The target is the Thoeris anti-defense 2-like domain-containing protein from Lactobacillaceae.

Target sequence: MGFDKAIIALKAGKKVVRTGWGGPELFIVQVSGDTYQGETISPYLLIKTTEEPAYSMFQPTSCDVLAEDWQLVD

Starting binder sequence: NNPPLSPAEEAAVINQAVMLILKRLDEVDEFFAKLGKGEALKAIAALVKDTEKDIRDIGKDNGLSKDMTDALVKTFKDAVKTIKAAN

Co-folded model of the target and the binder:
Amino acid sequence: MGFDKAIIALKAGKKVVRTGWGGPELFIVQVSGDTYQGETISPYLLIKTTEEPAYSMFQPTSCDVLAEDWQLVD
Amino acid sequence: NNPPLSPAEEAAVINQAVMLILKRLDEVDEFFAKLGKGEALKAIAALVKDTEKDIRDIGKDNGLSKDMTDALVKTFKDAVKTIKAAN
Repeated sequence: MGFDKAIIALKAGKKVVRTGWGGPELFIVQVSGDTYQGETISPYLLIKTTEEPAYSMFQPTSCDVLAEDWQLVD
Repeated sequence: NNPPLSPAEEAAVINQAVMLILKRLDEVDEFFAKLGKGEALKAIAALVKDTEKDIRDIGKDNGLSKDMTDALVKTFKDAVKTIKAAN
């Protein structure tokens, strides 16, 4: 599925990954409703990998925006 | 006379646009939740025009290629289409 459909899945609380990633990448997930010092912060994307720390901020590249190999992760 | 973006600079600009897209898609959902369908579709049409302008301004102001800016606008518009079809 394209990146537009990956975004829709992320908004629904689902996990997505690219099939073309052959490395440590496990999935992308959106975090929403997070707070800092009692104030809501904007939603953001995390990537989970087999590395440490397992979660880090996900910033899409140009390749990710153009990719059509996005898939759901159970 | 803008120098080309490095891969890291390009990713930061793309991320700025993607974060805006996520926020505007939440606003689309809110329009359907709070308004009648006809009113929601009218508000969404205005939001789509404003969001396209904002994405193009981000690309222009930061030196993102036209092709990538177009891809981000298309990503947003296609996602809006999916939400509209589901409501």

All structures and binding effects described here are predicted by computation and have not been measured in a laboratory.

The first step, D26->N + I83->L, is predicted to leave binding essentially unchanged. In the binder's first helix, the neutral N26 gives up a salt bridge with target K11. In its third, L83 leaves target I8 and only grazes K11. The starting design remains the parent, the best design so far and the basis for the next mutations.

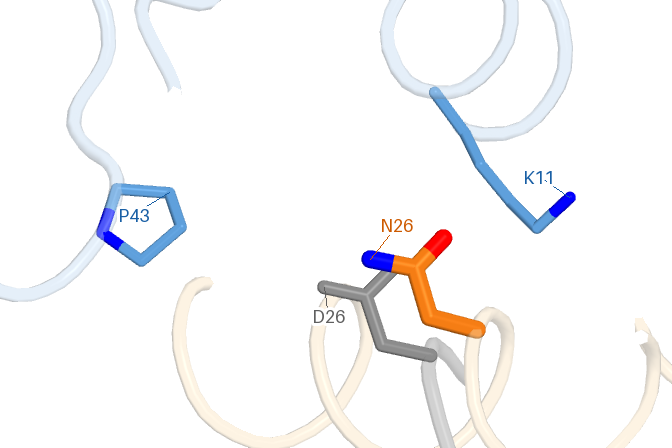
D26->N near target K11 and P43, with the old side chain in gray, the new one in orange and target residues in blue. Each close-up shows one of several predicted models, with close polar atoms joined by dashes; a bond that most other predictions lack is treated as absent in the text.

D26->E + T75->V is predicted to strengthen binding. E26 trades the K11 salt bridge for contact with target P43, and binder L22 gains P43 and Y44. In the third helix, V75 keeps threonine's contacts with target F3 and D4 but replaces a hydroxyl with a methyl group, which plausibly suits the aromatic ring. Either mutation could be responsible, and both pass into the new parent.

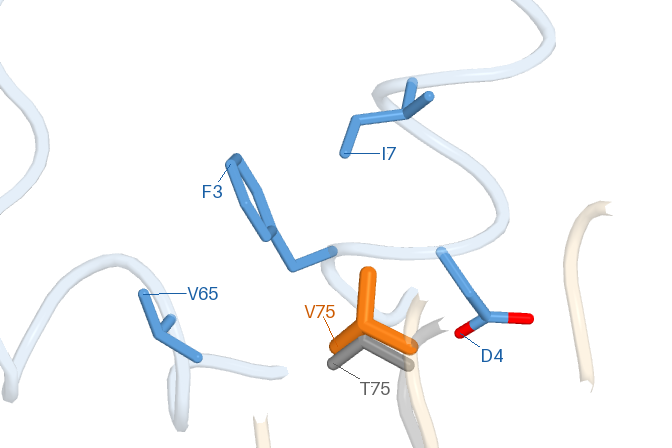
T75->V with target F3, D4, I7 and V65.

L25->Y + E26->I is expected to hurt badly. Y25 adds target I7 to the leucine's contact with K11, while I26 stays against P43. The contacts do not explain the loss, though the ring may be too bulky, and an acid disappears near the lysine. The parent stands.

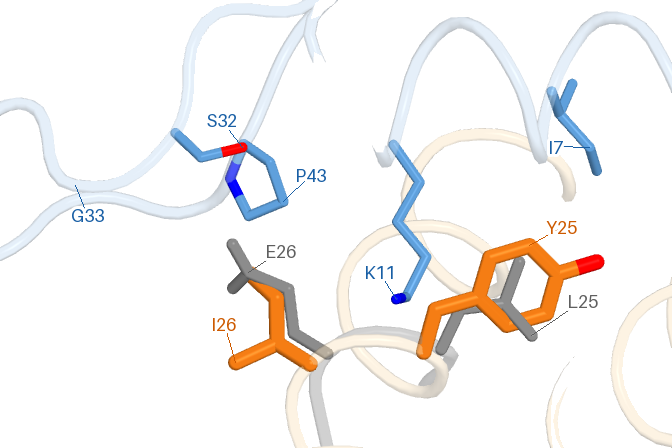
L25->Y + E26->I with target I7, K11, S32, G33 and P43.

With I14->L + L25->E, binding is predicted to weaken. L14, in the first helix, shifts from target P60 and S62 to T61 and S62, and E25 touches K11 without forming a salt bridge. Binder K74 does pair with target D4, but binder A79 and I83 both lose I8. The new charge pair seems a poor exchange for nonpolar contact, and the mutations are dropped.

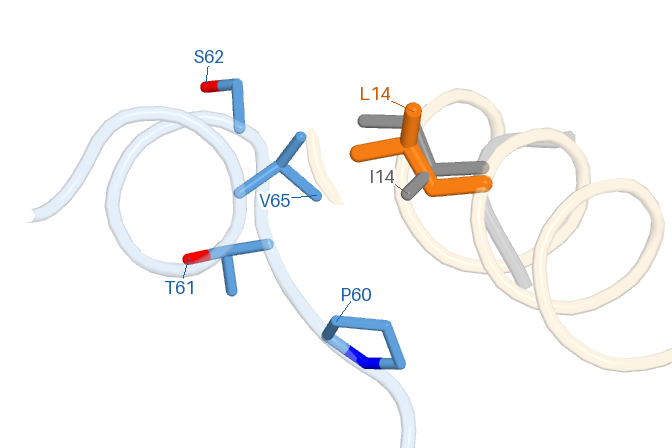
I14->L with target P60, T61, S62 and V65.

The step I21->A + L22->I is predicted to be advantageous. Binder position 21 only brushes target I7 before and after. The larger change is at 22, where leucine lay against target P43, Y44 and L45 and isoleucine meets I7 and K11. Binder M19 gains Q30 and P43, and I14 gains T61, although binder E10 loses a hydrogen bond to S62 and E26 leaves P43. The first helix may settle better with this combination of shapes, and the design becomes the parent.

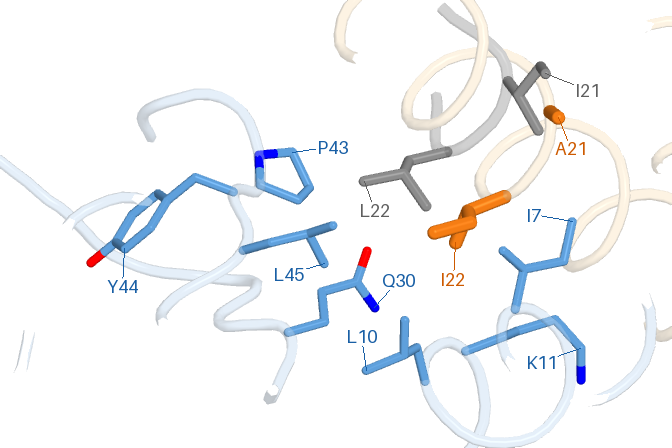
L22->I + I21->A with target I7, L10, K11, Q30, P43, Y44 and L45.

M19->K + E26->M is expected to hurt. The parent's M19 spreads across target Q30, P43, Y44 and L45, whereas K19 hardly reaches P43. Position 26 stays against K11 with either side chain. The likelier cause is a charge replacing a flexible, nonpolar group on a largely hydrophobic patch. Neither mutation is kept.

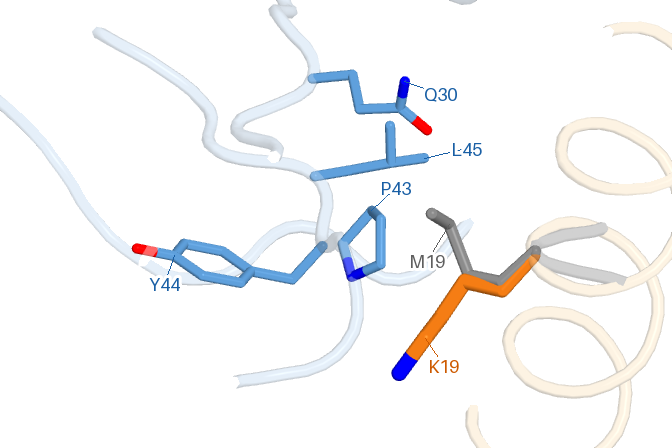
M19->K with target Q30, P43, Y44 and L45.

For A8->V + A79->W, the prediction is much weaker binding. V8 loses a marginal contact with target Q59. W79, in the third helix, retains alanine's contacts with D4, I7 and I8 and adds a hydrogen bond to the D4 backbone. Yet binder N15 loses P60, and M19 loses Q30 and P43, suggesting that the large indole displaces the binder. The parent is retained.

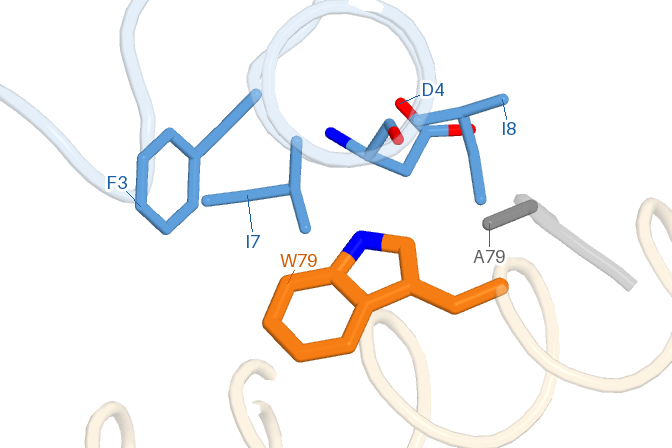
A79->W with target F3, D4, I7 and I8.

A11->S + V75->D is predicted to be severely damaging. S11, in the first helix, makes firmer contact with target Q59. D75, however, abandons valine's contacts with F3 and I7 and puts a negative charge next to target D4. Repulsion and lost hydrophobic contact probably combine, and the pair is discarded.

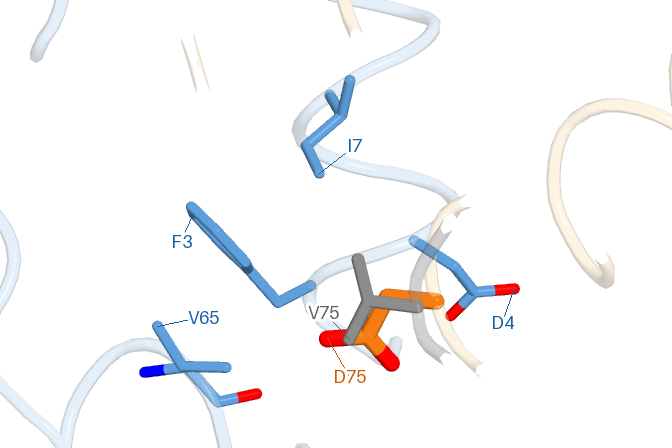
V75->D with target F3, D4, I7 and V65.

A11->F + A21->L is expected to weaken binding sharply. Where alanine skimmed target Q59 and P60, F11 presses against both and T61, while L21 still only brushes I7. Binder I14 and N15 both lose P60, so the ring may win its contacts at its neighbours' expense. Both alanines stay.

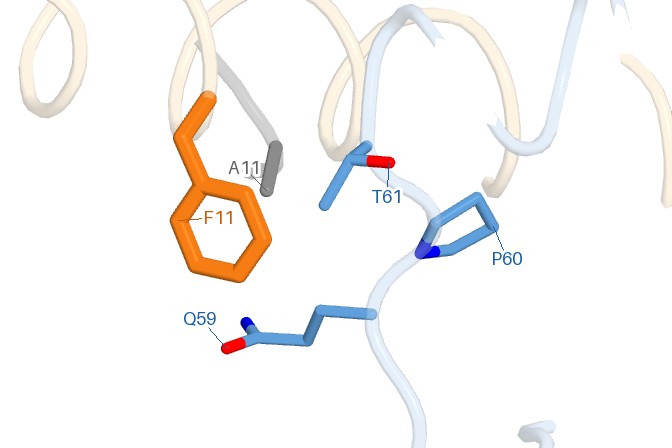
A11->F with target Q59, P60 and T61.

Weaker binding is predicted for D78->L + I83->N, both in the third helix. L78 stays against target D4 and removes a clash of like charges. The polar N83, though, keeps only a faint touch of target I8, and binder V75 loses I7. Lost nonpolar contact may outweigh any electrostatic relief, and the parent is unchanged.

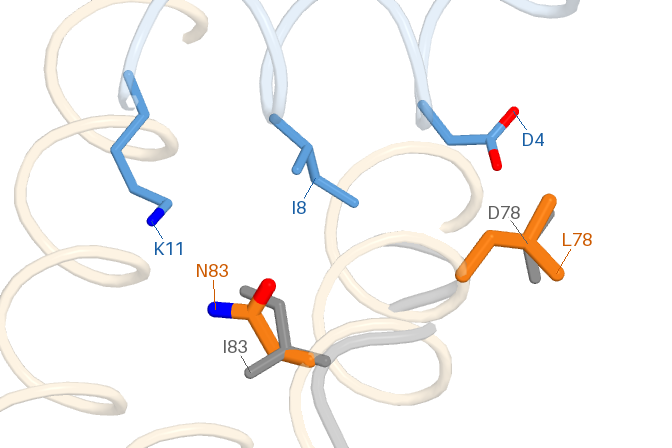
D78->L + I83->N with target D4, I8 and K11.

E26->A + T82->I is predicted to be tolerated, with no clear gain. A26 still touches target K11, and I82 adds K5 to threonine's contact with I8. The glutamate thus looks dispensable, at least in this pairing, but the parent keeps its place.

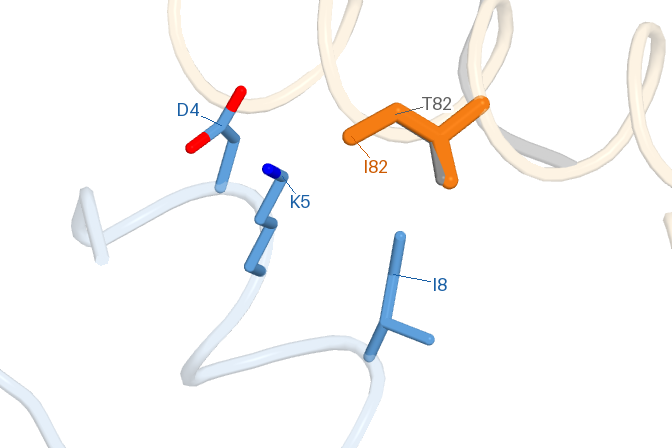
T82->I with target D4, K5 and I8.

A71->Q + D78->A is expected neither to help nor to hurt. In the third helix, Q71 rests on target L66, which alanine scarcely reached. A78 remains beside D4 without the like charge, while binder V75 loses I7. Removing the repulsion brings no evident net benefit, and neither mutation is adopted.

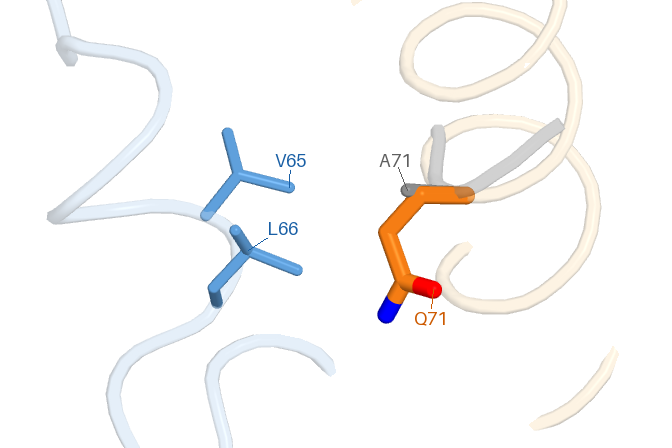
A71->Q with target V65 and L66.

Binding is predicted to stay about the same with F31->A + K42->R. These positions, in the binder's first and second helices, have no consistent contact with the target before or after, which probably explains the indifference. The parent carries on.

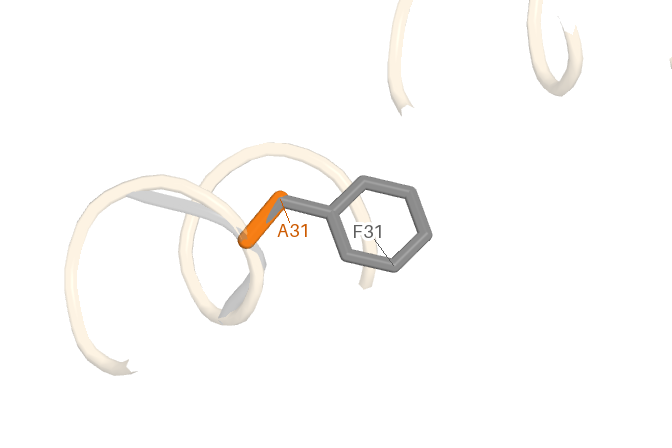
F31->A, with no target residue close enough to be drawn.

I14->V + D78->G is predicted to be highly damaging. The shorter V14 keeps target T61 and S62 but loses P60, and G78 all but leaves D4. Binder M19 also loses Q30, and V75 loses I7. Poorer coverage of the proline and glycine's tendency to destabilize helices could both contribute. The step is set aside.

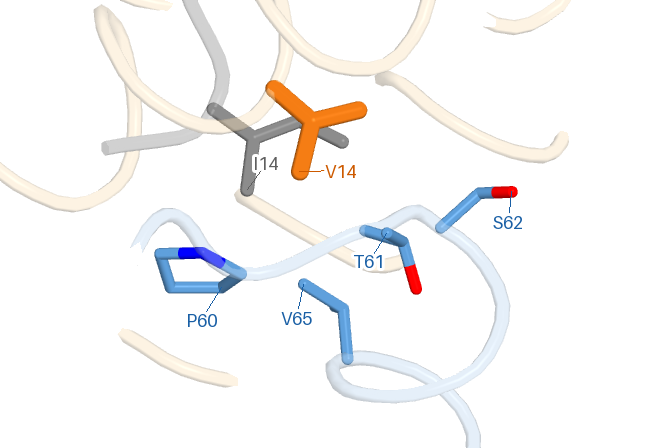
I14->V with target P60, T61, S62 and V65.

D29->Q + A71->G is expected to hurt considerably. Q29, in the first helix, cannot keep aspartate's salt bridge with target K11, and binder E26 loses that lysine too. G71 remains at the margin of V65 and L66, but nearby binder M68 loses L66. The cause may be the missing charge, a loosened helix or both, and the parent is kept.

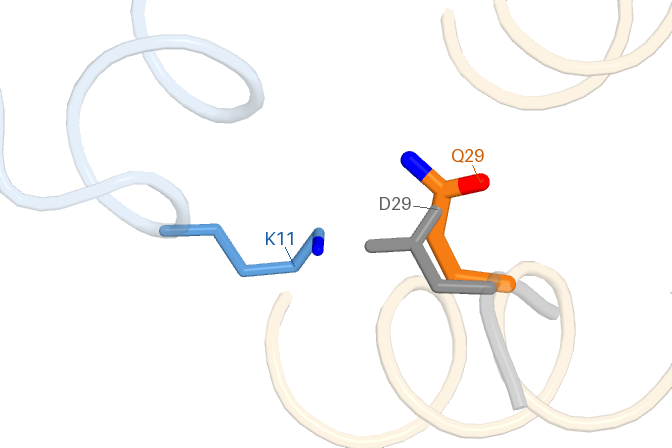
D29->Q with target K11.

A8->V + I83->V is predicted to be neutral. V8 grazes target Q59 as alanine did, and V83 preserves the contact with I8, so a smaller hydrophobic group seems sufficient there. The tolerance of V8 also points to the tryptophan as the main problem in A8->V + A79->W. The parent does not change.

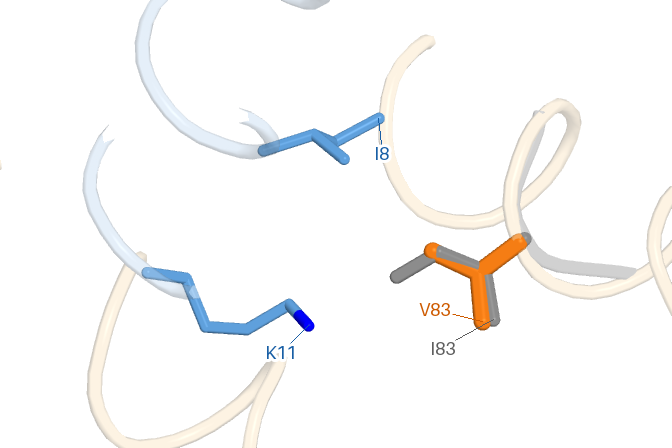
I83->V with target I8 and K11.

I22->R + V75->Q is predicted to weaken binding drastically. The variant cannot be placed on the target reliably, so its contacts are unknown. In the parent, I22 meets target I7 and K11, and V75 meets F3, D4 and I7. Polar groups plausibly suit this surface poorly, especially an arginine near K11. The mutations are rejected.

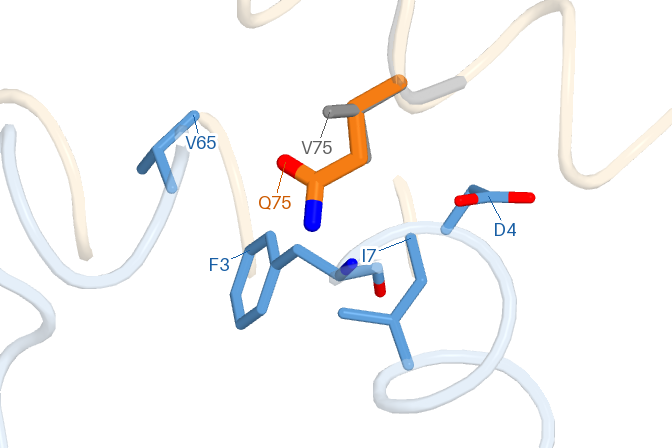
V75->Q with target F3, D4, I7 and V65, with the variant laid onto the parent's pose.

A8->E + A71->V is predicted to be tolerated without improving binding. E8 stays at the fringe of target Q59, and V71 gains L66 while binder V75 loses I7. Both positions seem peripheral enough to accept these side chains, and the parent stands.

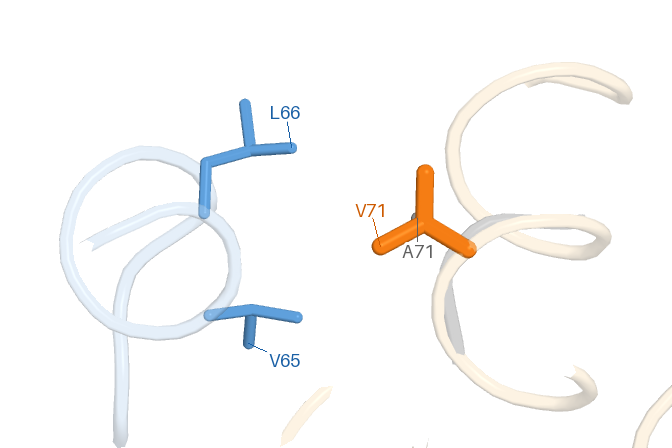
A71->V with target V65 and L66.

The best design overall carries I21->A + L22->I + D26->E + T75->V. It is predicted to bind much more strongly than the starting design, and its interface is modelled with confidence.

Final binder sequence: NNPPLSPAEEAAVINQAVMLAIKRLEEVDEFFAKLGKGEALKAIAALVKDTEKDIRDIGKDNGLSKDMTDALVKVFKDAVKTIKAAN

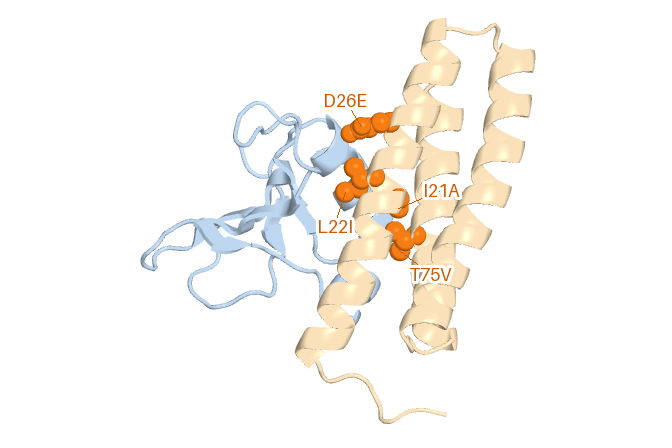
The whole final complex, with the target in pale blue, the binder in pale orange and the side chains that differ from the start as orange spheres.

The predictions favor a binder that covers this target with closely fitted, mostly nonpolar side chains from its first and third helices. In the first, I14, N15 and V18 surround target P60, with isoleucine preferred at 14 over leucine or valine in the pairs tried. M19 covers the patch around Y44 and L45, I22 and L25 lie against I7 and K11, and D29 supplies an acid for K11. In the third, M68 and L72 cover V65, valine at 75 faces F3 and I7, and a small A79 and an aliphatic residue at 83 meet I8. Binder positions 8, 31 and 42 appear more forgiving, as do 26, 71 and 78 for some substitutions.

Because the mutations come in pairs, individual preferences are inferences. With that caution, the predictions argue against aromatic bulk at binder positions 11, 25 and 79, against charged or strongly polar replacements at 19, 22, 75 and 83, and against glycine in the third helix. They favor preserving the existing hydrophobic fit over adding a hydrogen bond or salt bridge that disturbs it.